The target is the beta subunit of urease from Nocardia.

Target sequence: MIPGEYRLSDEPLPGGDRGAHVSVVMVNTGDRPIQVGSHLHLPEANAALEFDRAATEGCHLDIPAGTSIRFEPGVSRTVACARFGGRR

Starting nanobody, numbered sequentially along its chain: QVQLQESGGGLVQPGGSLRLSCAASGSTSSIRIMGWYRQVPGKERELVATIKGDGAKIFADSARGRFTISRGNAKNTVYLQMNNLKPEDTAVYYCWSLSRLRGVTETWGQGTQVTVSS

Computed backbone of the complex, before any changes:
Amino acid sequence: MIPGEYRLSDEPLPGGDRGAHVSVVMVNTGDRPIQVGSHLHLPEANAALEFDRAATEGCHLDIPAGTSIRFEPGVSRTVACARFGGRR
Amino acid sequence: QVQLQESGGGLVQPGGSLRLSCAASGSTSSIRIMGWYRQVPGKERELVATIKGDGAKIFADSARGRFTISRGNAKNTVYLQMNNLKPEDTAVYYCWSLSRLRGVTETWGQGTQVTVSS
Repeated sequence: MIPGEYRLSDEPLPGGDRGAHVSVVMVNTGDRPIQVGSHLHLPEANAALEFDRAATEGCHLDIPAGTSIRFEPGVSRTVACARFGGRR
Repeated sequence: QVQLQESGGGLVQPGGSLRLSCAASGSTSSIRIMGWYRQVPGKERELVATIKGDGAKIFADSARGRFTISRGNAKNTVYLQMNNLKPEDTAVYYCWSLSRLRGVTETWGQGTQVTVSS
């Protein structure tokens, strides 16, 4: 079960045949805050941030451009990711 | 898969103590981190404390100085000792684990209610 997986008012996305975004768990395993910007290619994120990096190849956070997510030490968040160059 | 079973919740007076236990089963050799989150109805789950396999611990500010986290001799059990409890600590407490199954996977227990009456 992935907390926050549902978007506010939207139905689940149409099947994955249109280029899906993926949700992944990210955990800050370090003792300092980690900030992840909206345009970062996710496999390149700070090494102390634990997540399935292979699943995020070619992806960035699915958040408004110019914003970021801050992960306090020890925090786990499930985040939505989108492919570069396409949102469907 | 990893499964988590919590125990130790209940009703306690302000200033009292409770010890929560969490036993992991299944693919436990893949577990890298275990810990506790809590949730007050209508709010998001928040971190309480985590402990890594090497013993490193992280606590949320709300747990500062009052809670401790430890592993049992059976490597797949973690404990949250909660002291000097306050009404604000009333919540459902969830055991949580992070494992390296299929990349990175988190697992949640079903939760145990802690109620601190004032």

All structures and effects on binding described here come from a structural model, so they are plausible predictions that no experiment has checked.

The first mutant, R32Q in the nanobody's CDR1, is predicted to leave binding about the same. R32 forms a salt bridge with E50, on a loop of the target, while the shorter, neutral glutamine keeps no lasting contact. That suggests the bridge contributes little in the starting design, as can happen when two charges are nearly as well satisfied by water as by each other. The starting design remains the current lead.

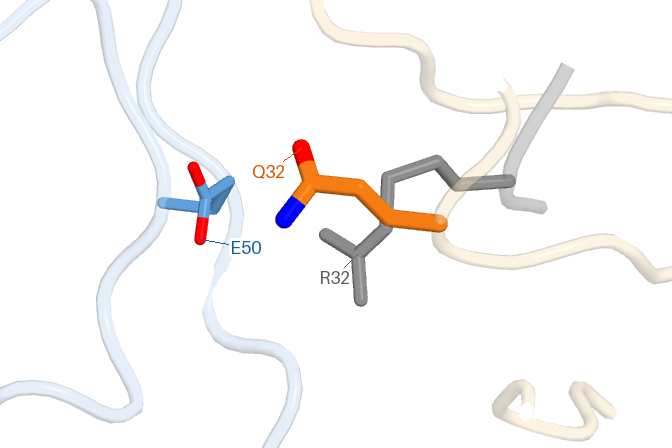
R32Q beside target E50, with the old side chain in gray, the new one in orange and the target's residues in blue. Dashes in these pictures mark polar contacts in a single prediction; only those that persist from model to model count as bonds in the text.

I58G, in CDR2, is predicted to weaken binding. The isoleucine only grazes target G30, and with glycine there the model cannot place the nanobody reliably. So faint a contact does not explain the loss, though removing the side chain may also loosen the backbone of CDR2. I58 stays.

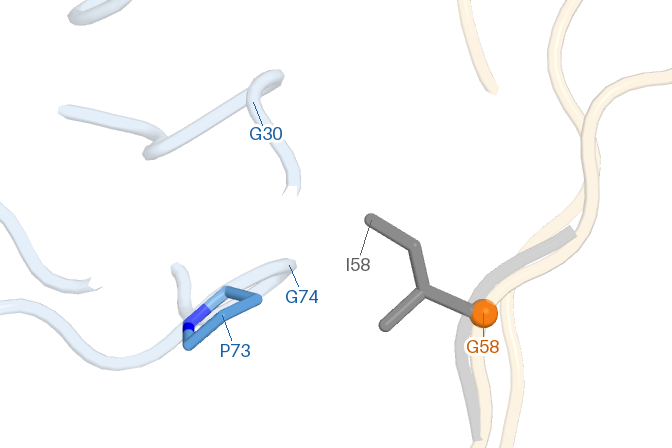
I58G near target G30, P73 and G74, with the mutant laid onto the earlier design's pose.

The CDR3 substitution L98W gives a predicted gain. Leucine lies against target V27 and E50. Tryptophan keeps both contacts, extends to V25 and adds a hydrogen bond to E50. It probably suits this spot because the surface is mixed: the broad indole ring can cover two valines on a target strand, while its NH offers a donor to the neighboring glutamate. This mutant becomes the current lead.

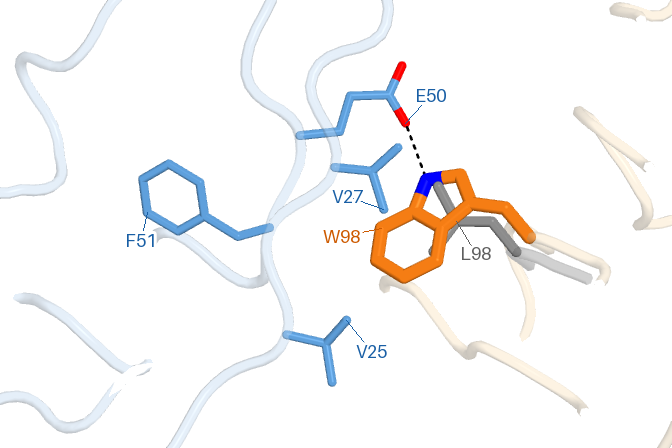
L98W with target V25, V27, E50 and F51.

On that background, R32K is predicted to impair binding severely. The arginine pairs with target E50, whereas the lysine mutant has no dependable binding position. Lysine keeps the charge but has less reach and lacks arginine's flat, multi-donor tip. Still, glutamine gave up the salt bridge at no apparent cost in the starting design, so the bridge alone is a poor explanation, and the contacts leave the size of this loss unexplained. R32 is retained.

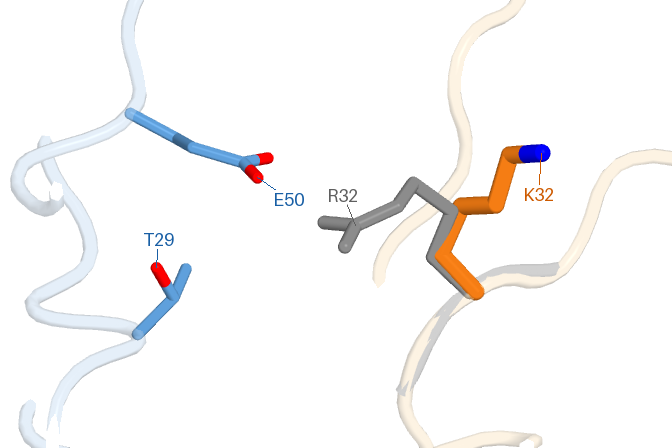
R32K near target T29 and E50, with the mutant superimposed on the earlier design's pose.

The triple mutant I33H/K52Y/E106V brings a large predicted loss. In the current lead, I33 of CDR1 and K52 of CDR2 both rest against target T29, and K52 also hydrogen-bonds to its backbone. E106, in CDR3, touches target V25 and hydrogen-bonds to S76. The mutant puts two rings beside T29 and a side chain that cannot hydrogen-bond beside S76, and the model finds no convincing complex. Any of the three could be responsible, and none is kept.

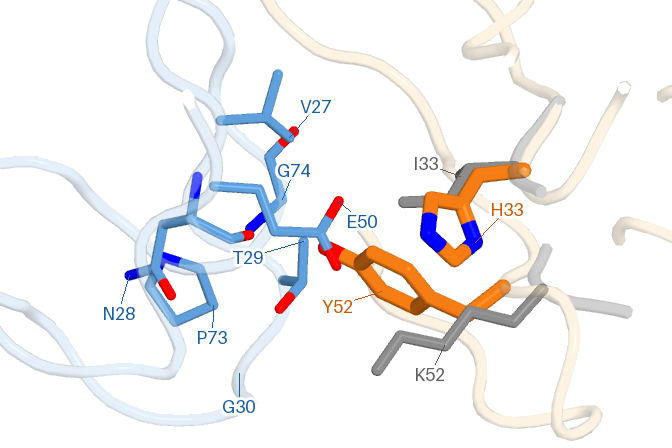
K52Y and I33H around target T29, G30 and V27, with the mutant laid onto the earlier design's pose.

I33V alone is predicted to diminish binding sharply. Valine is one carbon shorter than the isoleucine that meets target T29, and the mutant's placement becomes uncertain. Reduced contact with T29 may play a part in this particular background, but it is a thin explanation for so large an effect. The current lead keeps I33.

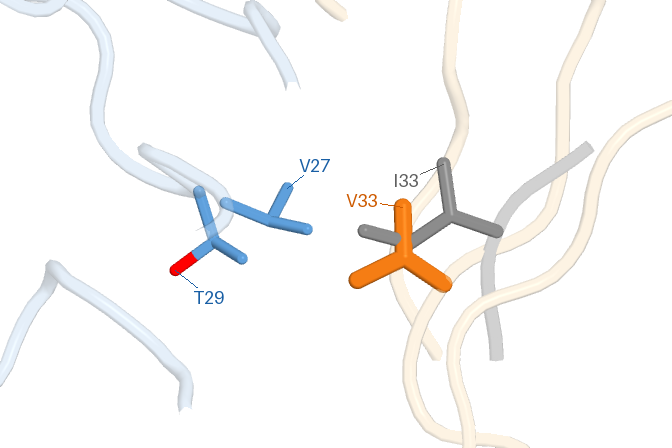
I33V beside target V27 and T29.

T50I, in CDR2, is predicted to weaken binding. The threonine just brushes target G74. The isoleucine brushes T29 instead, and the nanobody shifts on the target. In the new position, binder I58 gains contact with target D31 and binder W98 with F51, but three interactions disappear: the hydrogen bond from framework Y37 to the backbone of target S76, the contact of I58 with target G74, and that of W96 with target S76. The larger side chain appears to nudge the nanobody away from the G74–S76 strand, and the new contacts do not seem to compensate. T50 is kept.

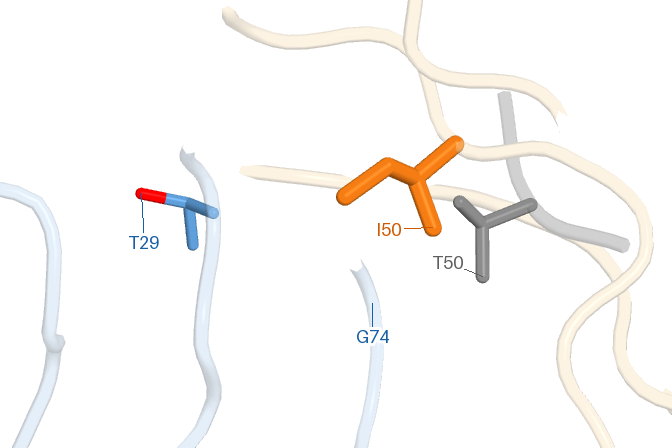
T50I with target T29 and G74.

V104F, in CDR3, is predicted to boost binding greatly. Valine sits against target F51 and D52, while phenylalanine lies against E50 and F51. The gain probably reflects the quality of the fit, since a large, flat ring can bury more of this loop, including the nonpolar stem of E50, than a short branched side chain can. It also places a second aromatic residue at E50, which binder W98 already touches. The mutant takes over as the current lead.

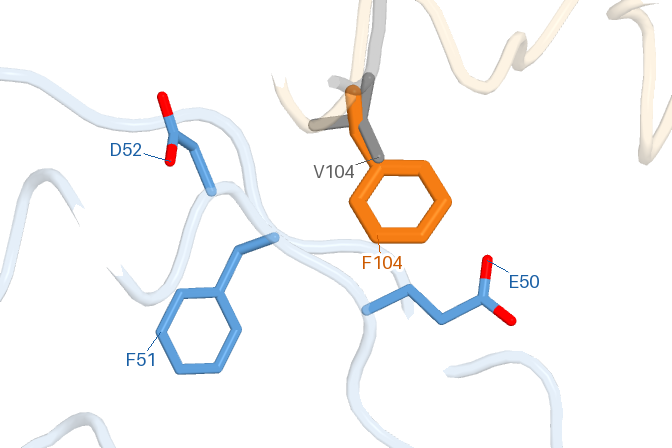
V104F against target E50, F51 and D52.

Adding I33V/G103R/T105Y is predicted to improve binding. In CDR3, G103 only skims target D52, whereas R103 lies against it, bringing a positive side chain near an acidic one, although no salt bridge is modelled. Next door, binder F104 gains contact with D52 and a hydrogen bond to it through its own backbone. Neither threonine nor tyrosine at 105 makes a steady contact. Around target T29 the interface thins, as V33 touches it only lightly and binder K52 no longer presses against it.

A closer fit to D52 is a plausible source of the gain, but no single substitution can be credited. I33V was a large predicted loss in an earlier background, so its effect evidently depends on the rest of the design. All three substitutions pass into the current lead.

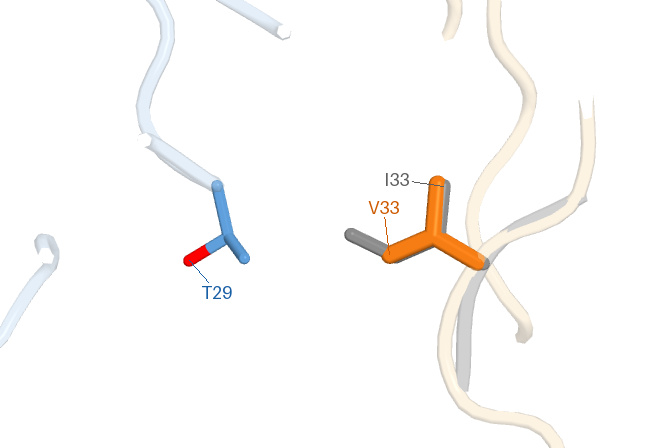
I33V beside target T29, with the old binder laid onto the new pose.

R32K/W98L/F104V results in a large predicted loss, and the complex is no longer modelled with confidence. All three original side chains meet target E50: R32 through its salt bridge, W98 through contact and a hydrogen bond, and F104 through its ring. The mutant alters them together and shrinks the side chains covering target V25, V27 and F51. Each substitution was the less favorable option in an earlier comparison, but their shares here cannot be separated. The current lead stands.

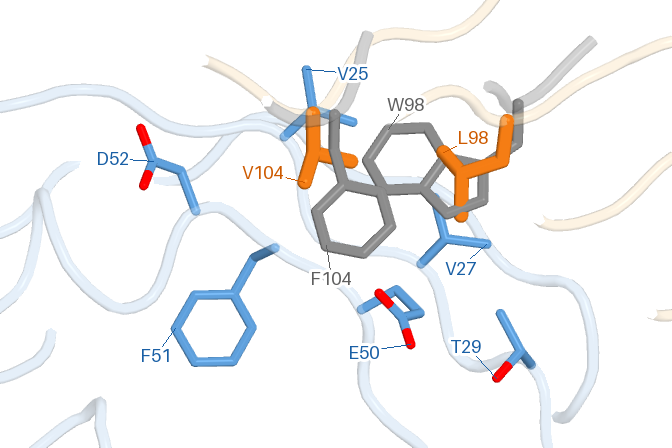
W98L and F104V with target V25, V27, E50, F51 and D52.

F104E is predicted to impair binding greatly. Phenylalanine spans target E50, F51 and D52, with its backbone bonded to D52, and the glutamate mutant fails to settle in any clear position. The substitution removes the ring and sets a negative charge close to two acidic target residues, so lost nonpolar contact and repulsion probably both contribute. F104 stays.

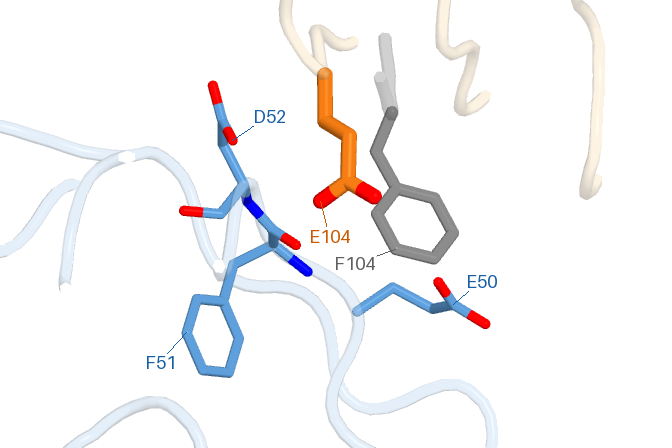
F104E facing target E50, F51 and D52.

With E106I, binding is predicted to weaken substantially. Isoleucine preserves the glutamate's contact with target V25 but cannot make its hydrogen bond to S76. The nanobody shifts, and binder W96 loses its own contact with S76. The glutamate therefore seems to hold CDR3 in register with this strand, a job that a purely nonpolar side chain cannot do even with a valine nearby. The substitution is dropped.

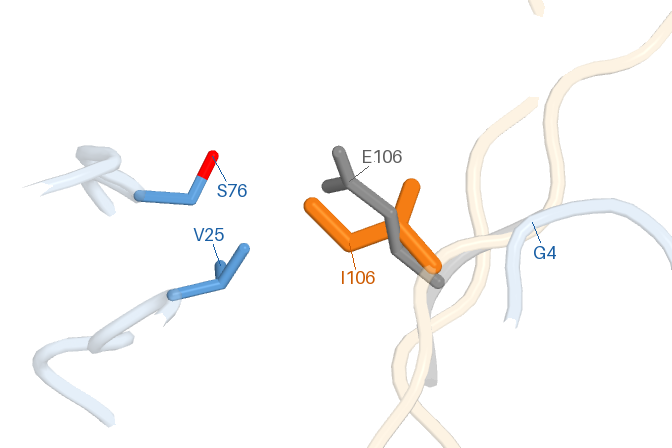
E106I near target G4, V25 and S76, with the old binder superimposed on the new pose.

A large predicted loss follows from T50Y. The threonine makes only glancing contact with target G74, and with tyrosine the model offers no trustworthy arrangement of the two proteins. Taken with the shift caused by isoleucine, this suggests there is little room at binder position 50, so a residue that hardly touches the target may still need to stay small. The current lead keeps threonine.

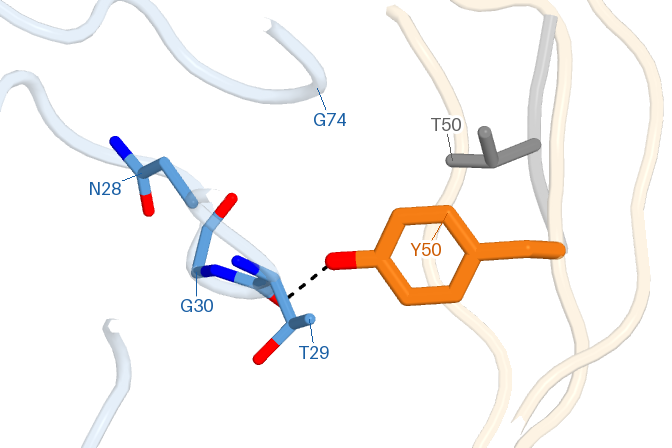
T50Y among target N28, T29, G30 and G74, with the change at binder position 50 in close-up.

Reverting F104V on its own is predicted to diminish binding severely. Without the ring that covers target E50, F51 and D52, the nanobody's position is poorly defined. Valine is nonpolar and could in principle make the same backbone hydrogen bond, so the size and shape of phenylalanine appear to be what matters. Even with R103 alongside, the design depends on F104, which is retained.

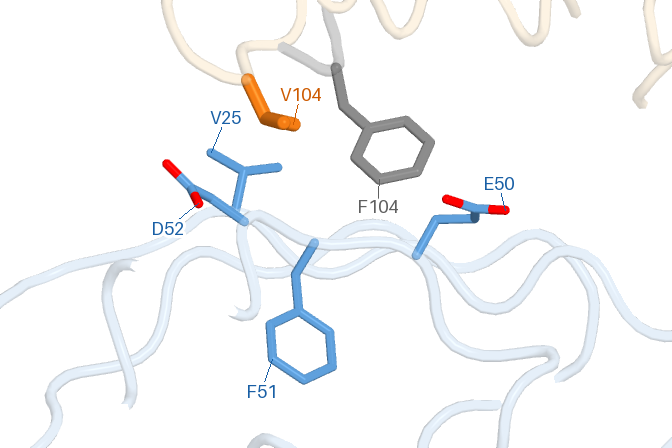
F104V with target V25, E50, F51 and D52.

F104P is predicted to weaken binding markedly and also yields no reliable complex. Proline's small ring cannot cover target E50, F51 and D52 as phenylalanine does. It also has no backbone NH and constrains the shape of CDR3, either of which could disturb the backbone hydrogen bond to D52. Because valine already loses heavily, the missing aromatic ring may be explanation enough. The current lead is unchanged.

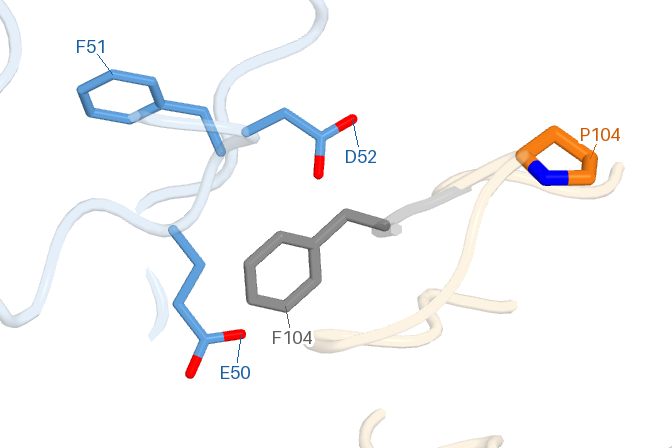
F104P near target E50, F51 and D52, with the mutant laid onto the earlier design's pose.

For W96T/W98H/F104V, the prediction is a large loss, with no well-defined bound position. In the current lead these three CDR3 aromatics cover much of the site: W96 meets target V27 and S76, W98 meets V25, V27 and E50, and F104 meets E50, F51 and D52. Every replacement is smaller. F104V causes a large predicted loss by itself, so this mutant says little about W96T or W98H individually. None of the three is carried forward.

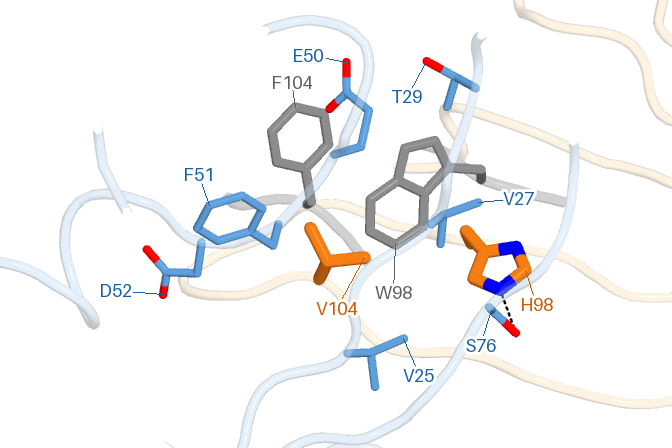
W98H and F104V with target V25, V27, E50, F51 and D52.

W98Y is predicted to impair binding strongly. Locally it looks like a fair exchange, because tyrosine still touches target V25, V27 and E50 and hydrogen-bonds to the backbone of V25 and E50. The losses lie farther along CDR3, where R103 leaves target D52, and F104 gives up both its contact with E50 and its backbone bond to D52. Binder K52 regains contact with target T29, apparently without making up for them. Tryptophan's shape may thus position the rest of the loop as well as cover the valines. W98 stays.

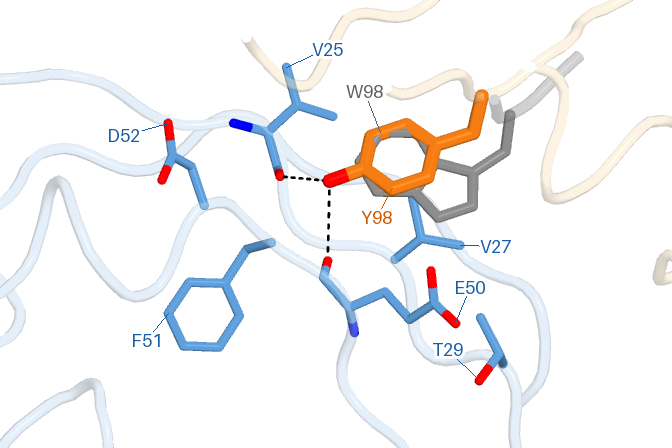
W98Y with target V25, V27, T29, E50, F51 and D52.

The best design overall is the starting nanobody with I33V/L98W/G103R/V104F/T105Y. It is predicted to bind far more strongly than the start, and its interface is modelled with confidence.

Final sequence: QVQLQESGGGLVQPGGSLRLSCAASGSTSSIRVMGWYRQVPGKERELVATIKGDGAKIFADSARGRFTISRGNAKNTVYLQMNNLKPEDTAVYYCWSWSRLRRFYETWGQGTQVTVSS

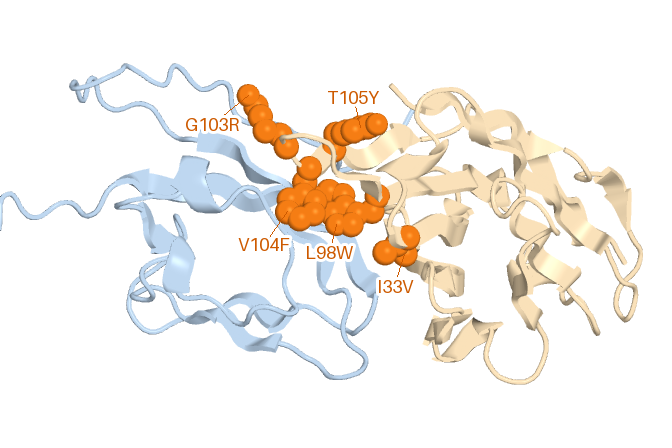
The whole final complex, with the target in pale blue, the binder in pale orange and the side chains that differ from the start as orange spheres.

On this target, the predictions favor a CDR3 that lays large aromatic side chains across V25, V27 and the E50–D52 loop. The clearest preferences are tryptophan at binder position 98, covering the valines and hydrogen-bonding to E50, and phenylalanine at 104, covering the loop while its backbone bonds to D52. Leucine or tyrosine at 98 is predicted to weaken binding, as is valine, proline or glutamate at 104. R103 lies against target D52, though its benefit was never separated from V33 and Y105.

Along the target's P73–S76 stretch, the predictions favor keeping the hydrogen bond from E106 to S76, a small residue such as threonine at binder position 50, and isoleucine over glycine at 58. Binder Y37, L47 and W96 also contact this stretch, and K52 bonds to the backbone of target T29, but none of these was varied alone. Arginine is the safest choice at 32, where glutamine made no difference in the starting design and lysine brought a large predicted loss in a later one. The changes to avoid are smaller side chains at 98 and 104, negative charge at 104, bulk at 50, and a nonpolar replacement for E106.